Shaping a minibinder against a Glomeromycetes protein

Our target is 3908_t:CDS:1, a protein from Glomeromycetes fungi, and the sequence used here may be just one domain of it.

Target sequence: MTETATITNTQAKGSKAKVVVDREKTCPFLLRMFCKEGGHHSITDYSTERQPTEDEVQIYTWKDATLKELANLLKEINPEAQRMAARLSFKLVYQDNVRGRYVFKDLGMVMNNRSTTEEDTTLDDARFVIGDFLDVALSHGPQFTRNTNERRGNA

Starting binder, 77 residues: MKKNIKKLKKLSKEDKKELKELVKENEKKLDDMAKNPKEGKGFSPEFAKKIYQLSKKVGLSDILFLNIVIALYKEEQ

Here is the predicted structure of the unmutated complex.
């Protein structure tokens, strides 16, 4: 990489460079995902002693995994995620510092019928730390239903 | 993608035997990671290298191939 490397890509201070993992030489880690049809779990379902384990999917992955890659894995496990209208919404579940309270961070959505800008977000982009969880909501149908409820007034 | 297990047919019998052996050799490490993700040591470099090489042979992503292999051979004993 002569051009490398040049500096460019690695020195973009104001924007974080995408991390690429050498997966041949890097041991993966375990990611616990909690997948629910119809919506996300409540944040109160998460504590140090308890997670919604009936909805748990455990996978081995690397920190450069994208939401799209994770969605593809979930489709292998759950046929409902394969439907054309299926959408997967991802939230990071992490412990905020002091008291061990859990917090959600919205990471974005992956859709079967179109690309989203968030589908290329990696776990590292999300600042995932080993031991964090993902909460994933599977839904179907149009995501833009506002039009149908409408719009009377504004139009 | 529901045909992903059929893509494993591109693996030779020797490849499959080696993968089964690697999963068995790493079974405790995989179990430890599942029980305590922050403290697991991870599985062996040899297993990681083999996953990387064979995922390309079968035409699956690294993540998908890894997890299919673990699911198939860890449960098999």
């Amino acid at each position: 990489m002569t051009e490398t490397a040049t500096i460019t890509n690695t020195q973009a201070k104001g924007s974080k460079a995408k991390v690429v993992v050498d997966r041949e030489k890097t041991c993966p880690f375990l990611l616990r995902m909690f997948c629910k049809e119809g919506g996300h779990h409540s944040i109160t379902d998460y504590s140090t002693e308890r997670q919604p384990t009936e909805d748990e999917v455990q996978i081995y992955t690397w920190k450069d995994a994208t939401l799209k890659e994770l969605a593809n894995l979930l489709k292998e496990i759950n046929p409902e995620a394969q439907r054309m209208a299926a959408r997967l919404s991802f939230k990071l579940v992490y412990q905020d510092n002091v008291r061990g309270r859990y917090v959600f961070k919205d990471l974005g959505m992956v859709m079967n019928n179109r690309s989203t800008t968030e589908e290329d977000t990696t776990l590292d982009d999300a600042r995932f730390v080993i031991g964090d969880f993902l909460d994933v909501a599977l839904s179907h149908g149009p995501q833009f239903t506002r039009n149908t409820n409408e719009r009377r007034g504004n139009a | 993608m529901k045909k992903n297990i059929k893509k494993l047919k591109k693996l030779s019998k020797e490849d499959k035997k080696e993968l089964k052996e690697l999963v068995k050799e790493n079974e405790k490490k995989l179990d430890d990671m599942a029980k305590n993700p922050k403290e697991g040591k991870g599985f062996s470099p040899e297993f990681a290298k083999k996953i990387y090489q064979l995922s390309k042979k079968v035409g699956l992503s690294d993540i998908l191939f890894l997890n299919i292999v673990i699911a198939l051979y860890k449960e098999e004993q």

The site on the target spans strands carrying Phe29, Ile59 and Tyr60, a helix carrying Glu69, Leu73 and Glu76, and loops that supply Arg23, Glu24, Cys27, Pro28, Trp62, Ile130 and Gly131. The binder's fourth helix lies across this surface, with help from its other helices and a loop.

All the structures and binding outcomes we discuss come from computation; none has been measured. In each round, a script makes replacements in the best binder so far, which we call the parent, and we compare the result with that parent.

1. We begin with p.Lys2Ser and p.Pro45Glu, and predicted affinity is essentially unchanged. Binder Lys2 has no lasting contact with the target, whereas serine hydrogen-bonds to target Glu76. Position 45 stays out of the interface either way. A new hydrogen bond, then, does not guarantee a gain, and the starting design remains the parent.

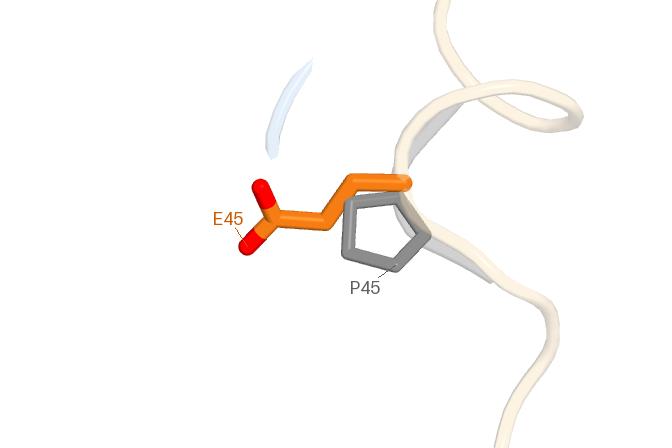
The site of p.Pro45Glu has no target residue near enough to draw; in the close-ups, old side chains are gray, new ones orange and target residues blue. The close-ups each come from a single predicted structure, whose polar contacts are dashed; only those that persist from model to model count as bonds in the text.

2. With p.Leu30Phe and p.Gly42Ile, the binder is predicted to bind about as tightly as before. Phenylalanine rests against target Tyr60 as leucine does, although the backbone hydrogen bond to that residue disappears. Isoleucine, like glycine, only grazes target Cys27. The extra bulk seems tolerated but unrewarded, and we keep the parent.

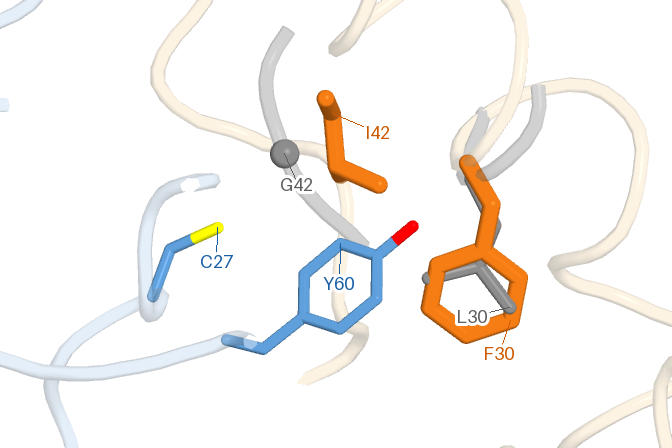
Replacements p.Leu30Phe and p.Gly42Ile are shown with target Cys27 and Tyr60.

3. Next come p.Lys2Pro and p.Ile68Ala, which leave the predicted stability of the complex about level. Proline picks up a contact with target Glu76, while alanine gives up the isoleucine's faint touch on that same residue. Both positions may be peripheral, or their effects may cancel. Neither replacement is kept.

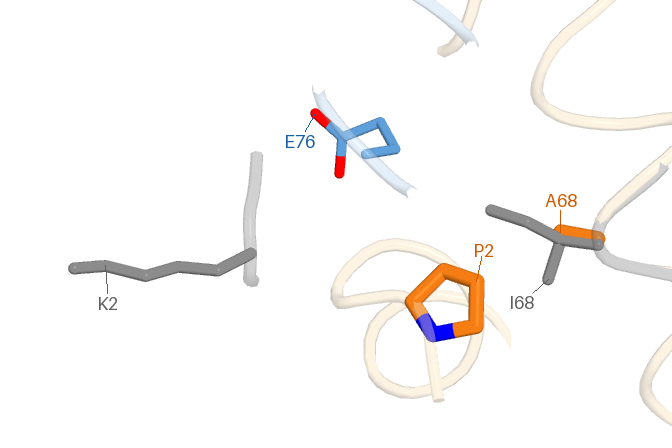
Here are p.Lys2Pro and p.Ile68Ala beside target Glu76, with the old binder superimposed on the new pose.

4. The pair p.Asp62Pro and p.Leu64Met is predicted to stabilize the complex. Binder Asp62 forms a salt bridge with target Arg23; proline sacrifices it but still sits against Arg23 and Trp62. Methionine retains the leucine's contacts with target Leu73 and Glu76 and also reaches Asn72. Elsewhere, binder Lys49 gains a backbone-to-backbone hydrogen bond with target Glu24, and binder Leu30 loses its bond to Tyr60. A rigid proline may steady this end of the helix, and a flexible methionine may fit its patch better, but we cannot separate the two. This design becomes the parent.

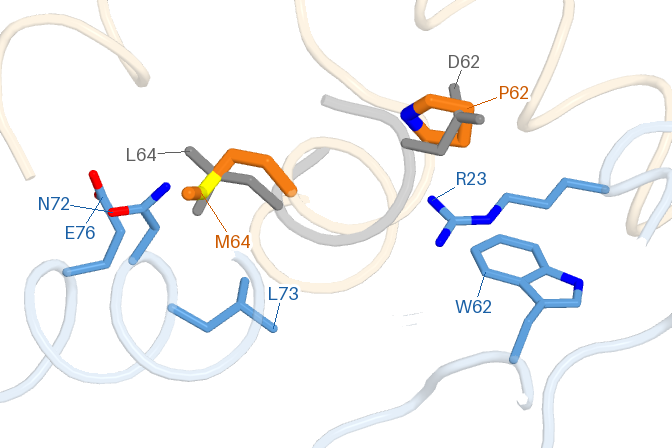
Target Arg23, Trp62, Asn72, Leu73 and Glu76 accompany p.Asp62Pro and p.Leu64Met.

5. We try p.Lys2Leu with p.Pro37Glu, and predicted affinity falls. In this parent, binder Pro37 lies against target Ile130 and Gly131, and glutamate makes no lasting contact there. Leucine also loses the lysine's slight brush with target Gln82. Trading a compact nonpolar ring for a charge beside an isoleucine is a plausible cost. The parent stays.

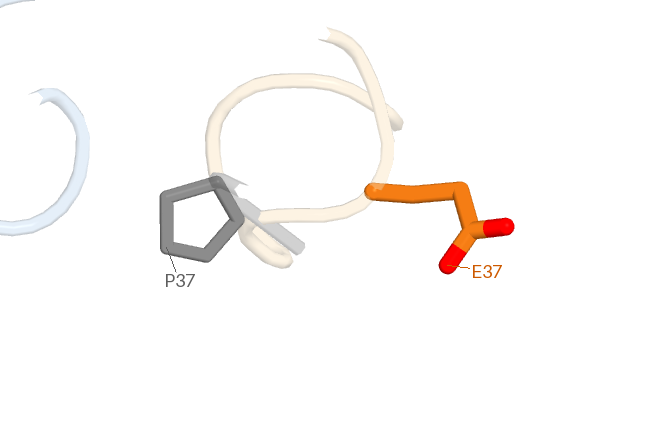
The view of p.Pro37Glu overlays the old binder on the new pose, with no target residue close enough to appear.

6. A binder carrying p.Ser44Asp and p.Leu66Glu is predicted to bind more weakly. Binder Leu66 nestles among target Pro28, Tyr60 and Trp62. Glutamate keeps the first two but loses Trp62, and placing a carboxylate among these rings probably costs favorable contact with water. Aspartate drops the serine's marginal contact with target Cys27, and the backbone bond from binder Lys49 to target Glu24 also goes. We discard both replacements.

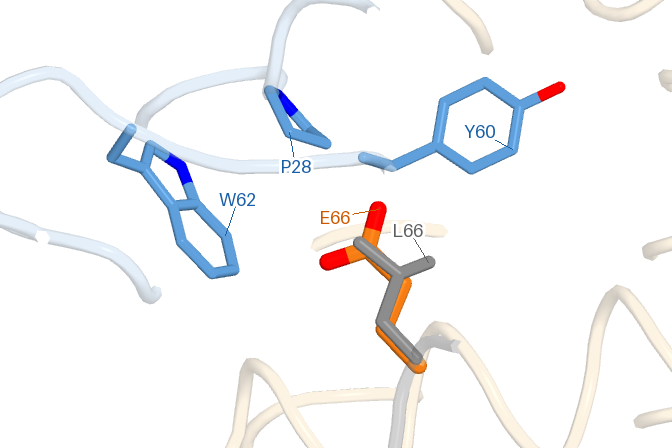
Replacement p.Leu66Glu appears with target Pro28, Tyr60 and Trp62.

7. For p.Tyr52His together with p.Lys74Ile, predicted affinity falls sharply. Binder Tyr52 leans on target Arg23 and Glu24. The smaller histidine adds a hydrogen bond to Glu24 but no longer reaches Arg23. Isoleucine loses the lysine's light touch on target Gln58 and Tyr60. Covering Arg23 with a broad ring may matter more than the new bond, though either replacement could be responsible. The parent is unchanged.

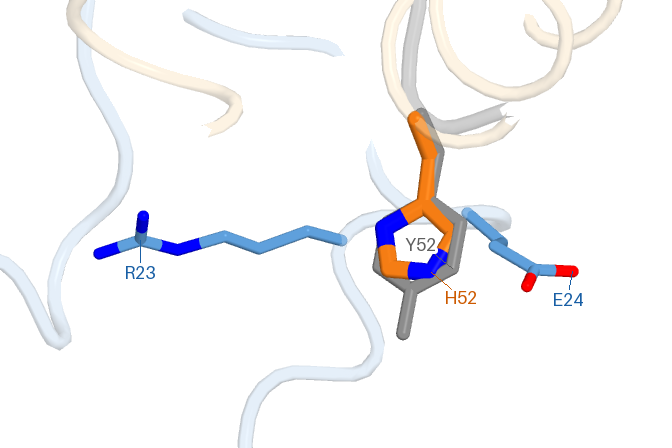
We see p.Tyr52His next to target Arg23 and Glu24.

8. This round pairs p.Asn4Arg with p.Lys49Asn and is predicted to destabilize the complex. Arginine exchanges the asparagine's hydrogen bond to target Glu76 for a salt bridge. At binder position 49, asparagine keeps the lysine's contacts with target Glu24 and adds a hydrogen bond. These contacts do not explain the loss, although removing a positive charge near Glu24 could contribute. Neither replacement goes forward.

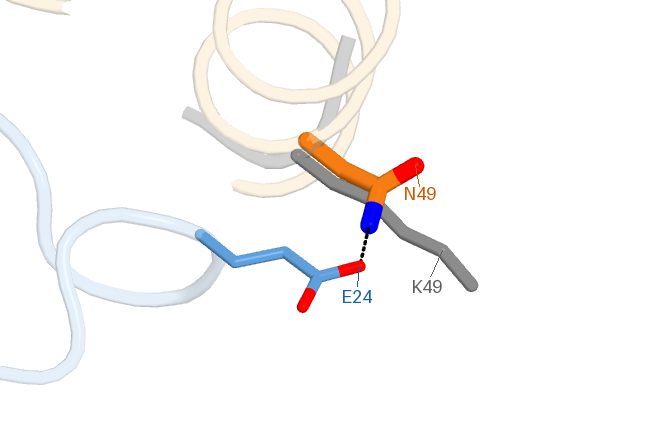
Target Glu24 is drawn alongside p.Lys49Asn.

9. Given p.Asn67Ile and p.Lys74Phe, the binder is predicted to bind far more weakly. In the parent, binder Asn67 fits against target Ile59 and Leu73 and hydrogen-bonds to the backbone of Tyr60, while binder Lys74 only skims Gln58 and Tyr60. The variant cannot be placed reliably on the target, so we cannot read its contacts. Isoleucine has no side-chain group to make that bond, which may leave the target's backbone without a partner, but the bulky phenylalanine could also contribute. We keep the parent.

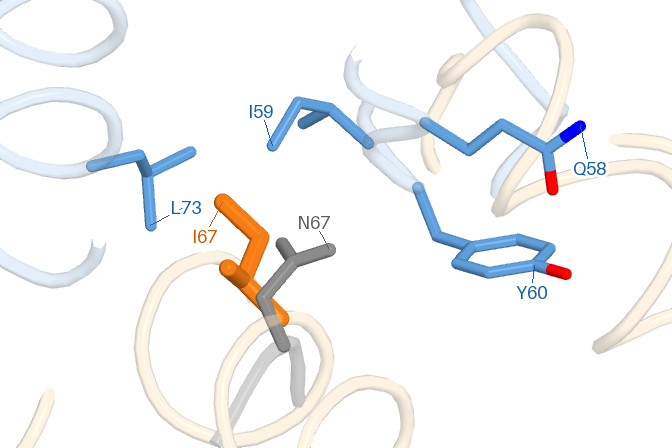
The variant with p.Asn67Ile is overlaid on the earlier pose, among target Gln58, Ile59, Tyr60 and Leu73.

10. Now we make p.Ser44Leu and p.Leu66Ser, and predicted affinity drops. Leucine at binder position 44 makes firmer contact with target Cys27. Serine at 66, however, loses target Pro28 and Tyr60 and scarcely reaches Trp62. As with glutamate, a polar group seems a poor match for these rings, though both rounds also alter position 44. The pair is set aside.

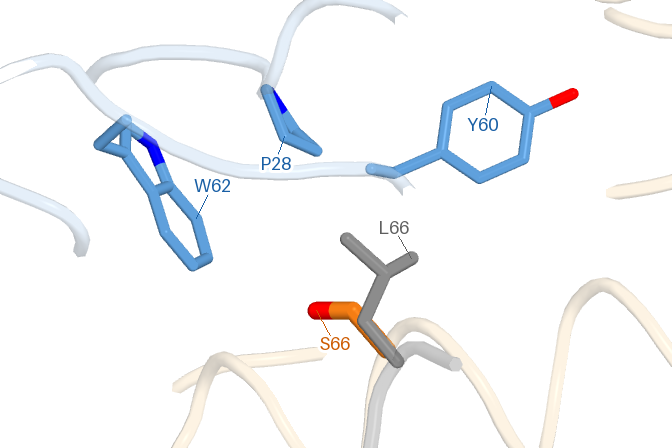
Replacement p.Leu66Ser is shown against target Pro28, Tyr60 and Trp62.

11. The combination of p.Leu30Asp and p.Phe43Trp is predicted to weaken binding. Binder Leu30 rests on target Tyr60, which aspartate hardly meets. Tryptophan turns the phenylalanine's glancing contacts with target Cys27 and Pro28 into firmer ones with Pro28 and Tyr60. Perhaps this cannot make up for a charge beside the tyrosine ring, or perhaps the larger side chain brings its own strain. The parent stands.

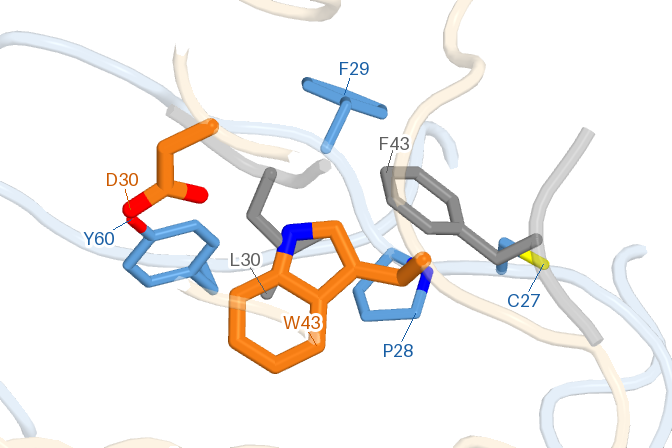
Target Cys27, Pro28, Phe29 and Tyr60 are drawn with p.Leu30Asp and p.Phe43Trp.

12. With p.Tyr52Phe and p.Lys74Glu, the complex is predicted to be less stable. Phenylalanine preserves the tyrosine's contacts with target Arg23 and Glu24, while glutamate loses the lysine's faint ones with Gln58 and Tyr60. Such small changes explain little; the missing hydroxyl or the reversed charge might matter. Each variant lacking binder Lys74 fares worse, but always with a second replacement present. We retain the parent.

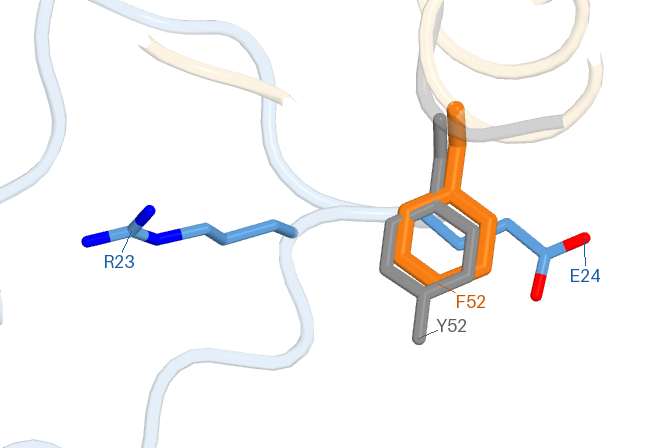
Here p.Tyr52Phe sits by target Arg23 and Glu24.

13. We turn to p.Lys2Arg and p.Pro37Thr, for which predicted affinity declines. Threonine leaves the proline's partners, target Ile130 and Gly131, and meets the target's Leu30 and Arg32 instead. Arginine makes no lasting contact, and binder Lys49 loses its backbone bond to target Glu24. Together with round 5, this suggests that proline helps position the binder's loop, although position 2 changes both times. Nothing is carried forward.

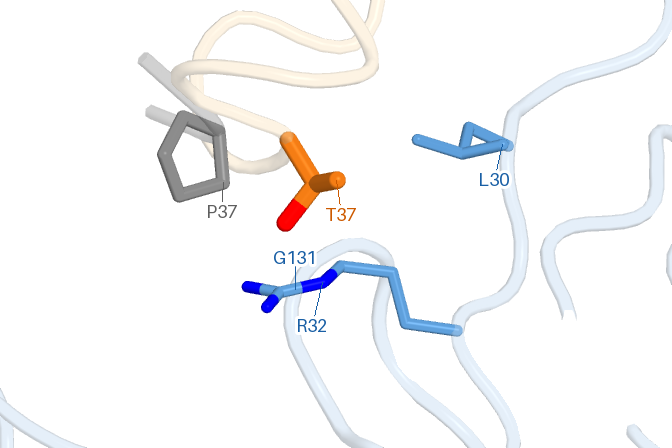
With the old binder superimposed on the new pose, p.Pro37Thr appears with target Leu30, Arg32 and Gly131.

14. Replacements p.Leu30Ala and p.Lys49Ile are predicted to destabilize the complex greatly. Alanine still touches target Tyr60, though with less surface to offer than leucine. Isoleucine loses the lysine's backbone bond to target Glu24 and only just reaches that residue, and binder Pro62 parts from target Arg23. We might infer that the grip on this target loop loosens, with thinner cover for Tyr60 adding to the cost. The parent is kept.

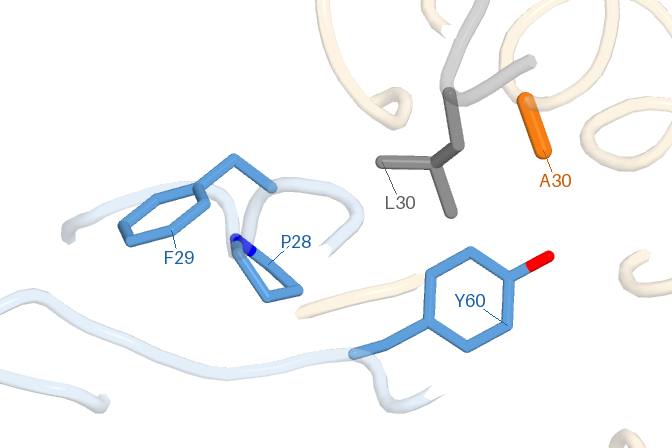
Replacement p.Leu30Ala is pictured with target Pro28, Phe29 and Tyr60.

15. The binder with p.Asp31Glu and p.Leu66Val is predicted to bind more tightly. Neither acid at binder position 31 holds a contact with the target. Valine keeps target Trp62 but gives up the leucine's contacts with Pro28 and Tyr60, and binder Ala48 now meets target Cys27. Unlike glutamate or serine, valine keeps position 66 nonpolar, and its smaller size may let the helices settle closer. Glu31 could also help, since glutamate favors a helix more than aspartate does. This is our new parent.

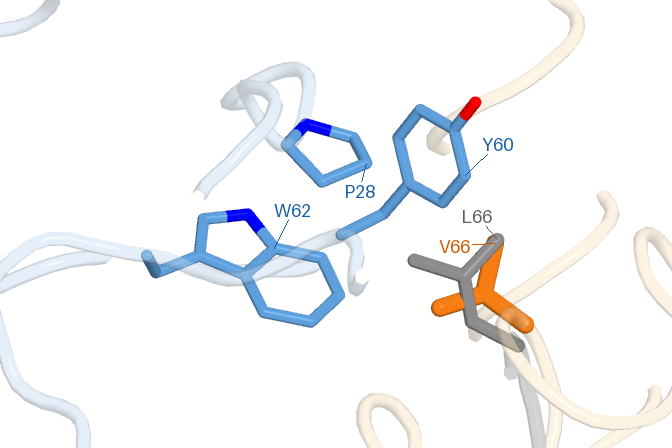
Target Pro28, Tyr60 and Trp62 frame p.Leu66Val.

16. We combine p.Lys2Ser with p.Phe47Leu, and predicted affinity rises. Serine again supplies a hydrogen bond to target Glu76 that lysine lacks. Position 47 has no lasting target contact before or after, yet binder Met33 shifts from the target's Leu30 to its Phe29, and binder Phe43 leaves target Tyr60. The same serine brings no net gain in round 1, with a different parent and partner, so we cannot credit it alone; leucine may act by adjusting the binder's own packing. Both replacements are kept.

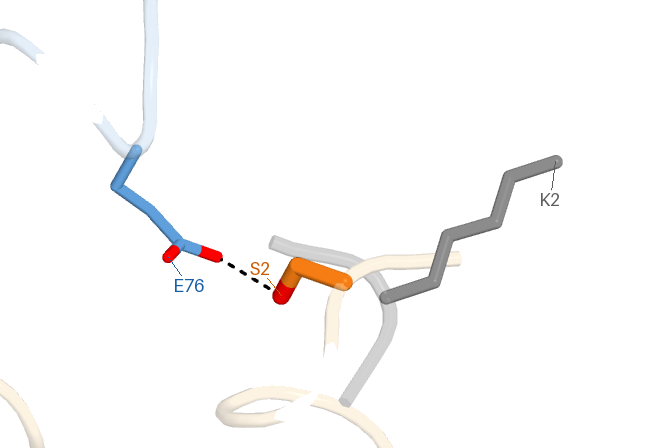
Replacement p.Lys2Ser is shown beside target Glu76.

The design from round 16 is the best overall. It carries p.Lys2Ser, p.Asp31Glu, p.Phe47Leu, p.Asp62Pro, p.Leu64Met and p.Leu66Val, has a confidently modelled interface, and is predicted to bind far more tightly than the starting design.

Final binder: MSKNIKKLKKLSKEDKKELKELVKENEKKLEDMAKNPKEGKGFSPELAKKIYQLSKKVGLSPIMFVNIVIALYKEEQ

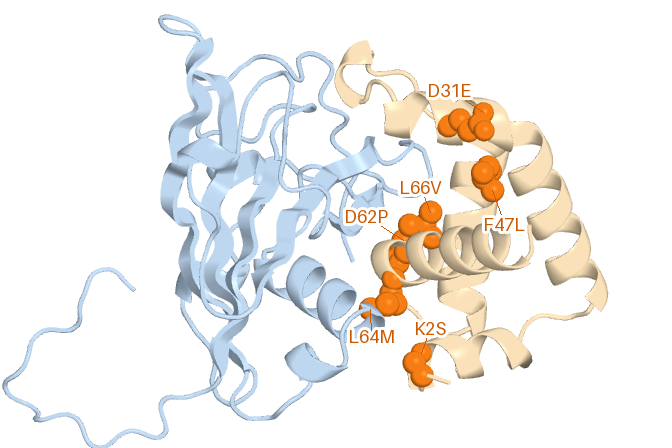
The whole final complex shows the target in pale blue, the binder in pale orange and the side chains that differ from the start as orange spheres.

So what does this target want? At the center, the predictions favor nonpolar cover for target Tyr60, supplied by binder Leu30, Met33 and Ile70, with Asn67 hydrogen-bonding to its backbone. They favor Pro62, Ile63 and Met64 along the stretch from target Arg23 and Trp62 to Leu73, and a compact nonpolar residue such as valine at binder position 66. At the edges, they favor binder Lys49 and Tyr52 against the target's Arg23 and Glu24 loop, and small hydrogen-bonding side chains, Ser2 and Asn4, facing target Glu76.

Because replacements come in pairs, the cautions are tentative. The predictions argue against polar residues at binder position 66, a small or acidic residue at 30, and nonpolar ones at 49 or 67, and they favor leaving Pro37, Tyr52 and Lys74 in place. Nor do they reward hydrogen bonds and salt bridges for their own sake: a design can add them and be predicted to bind more weakly, or surrender one and be predicted to bind more tightly.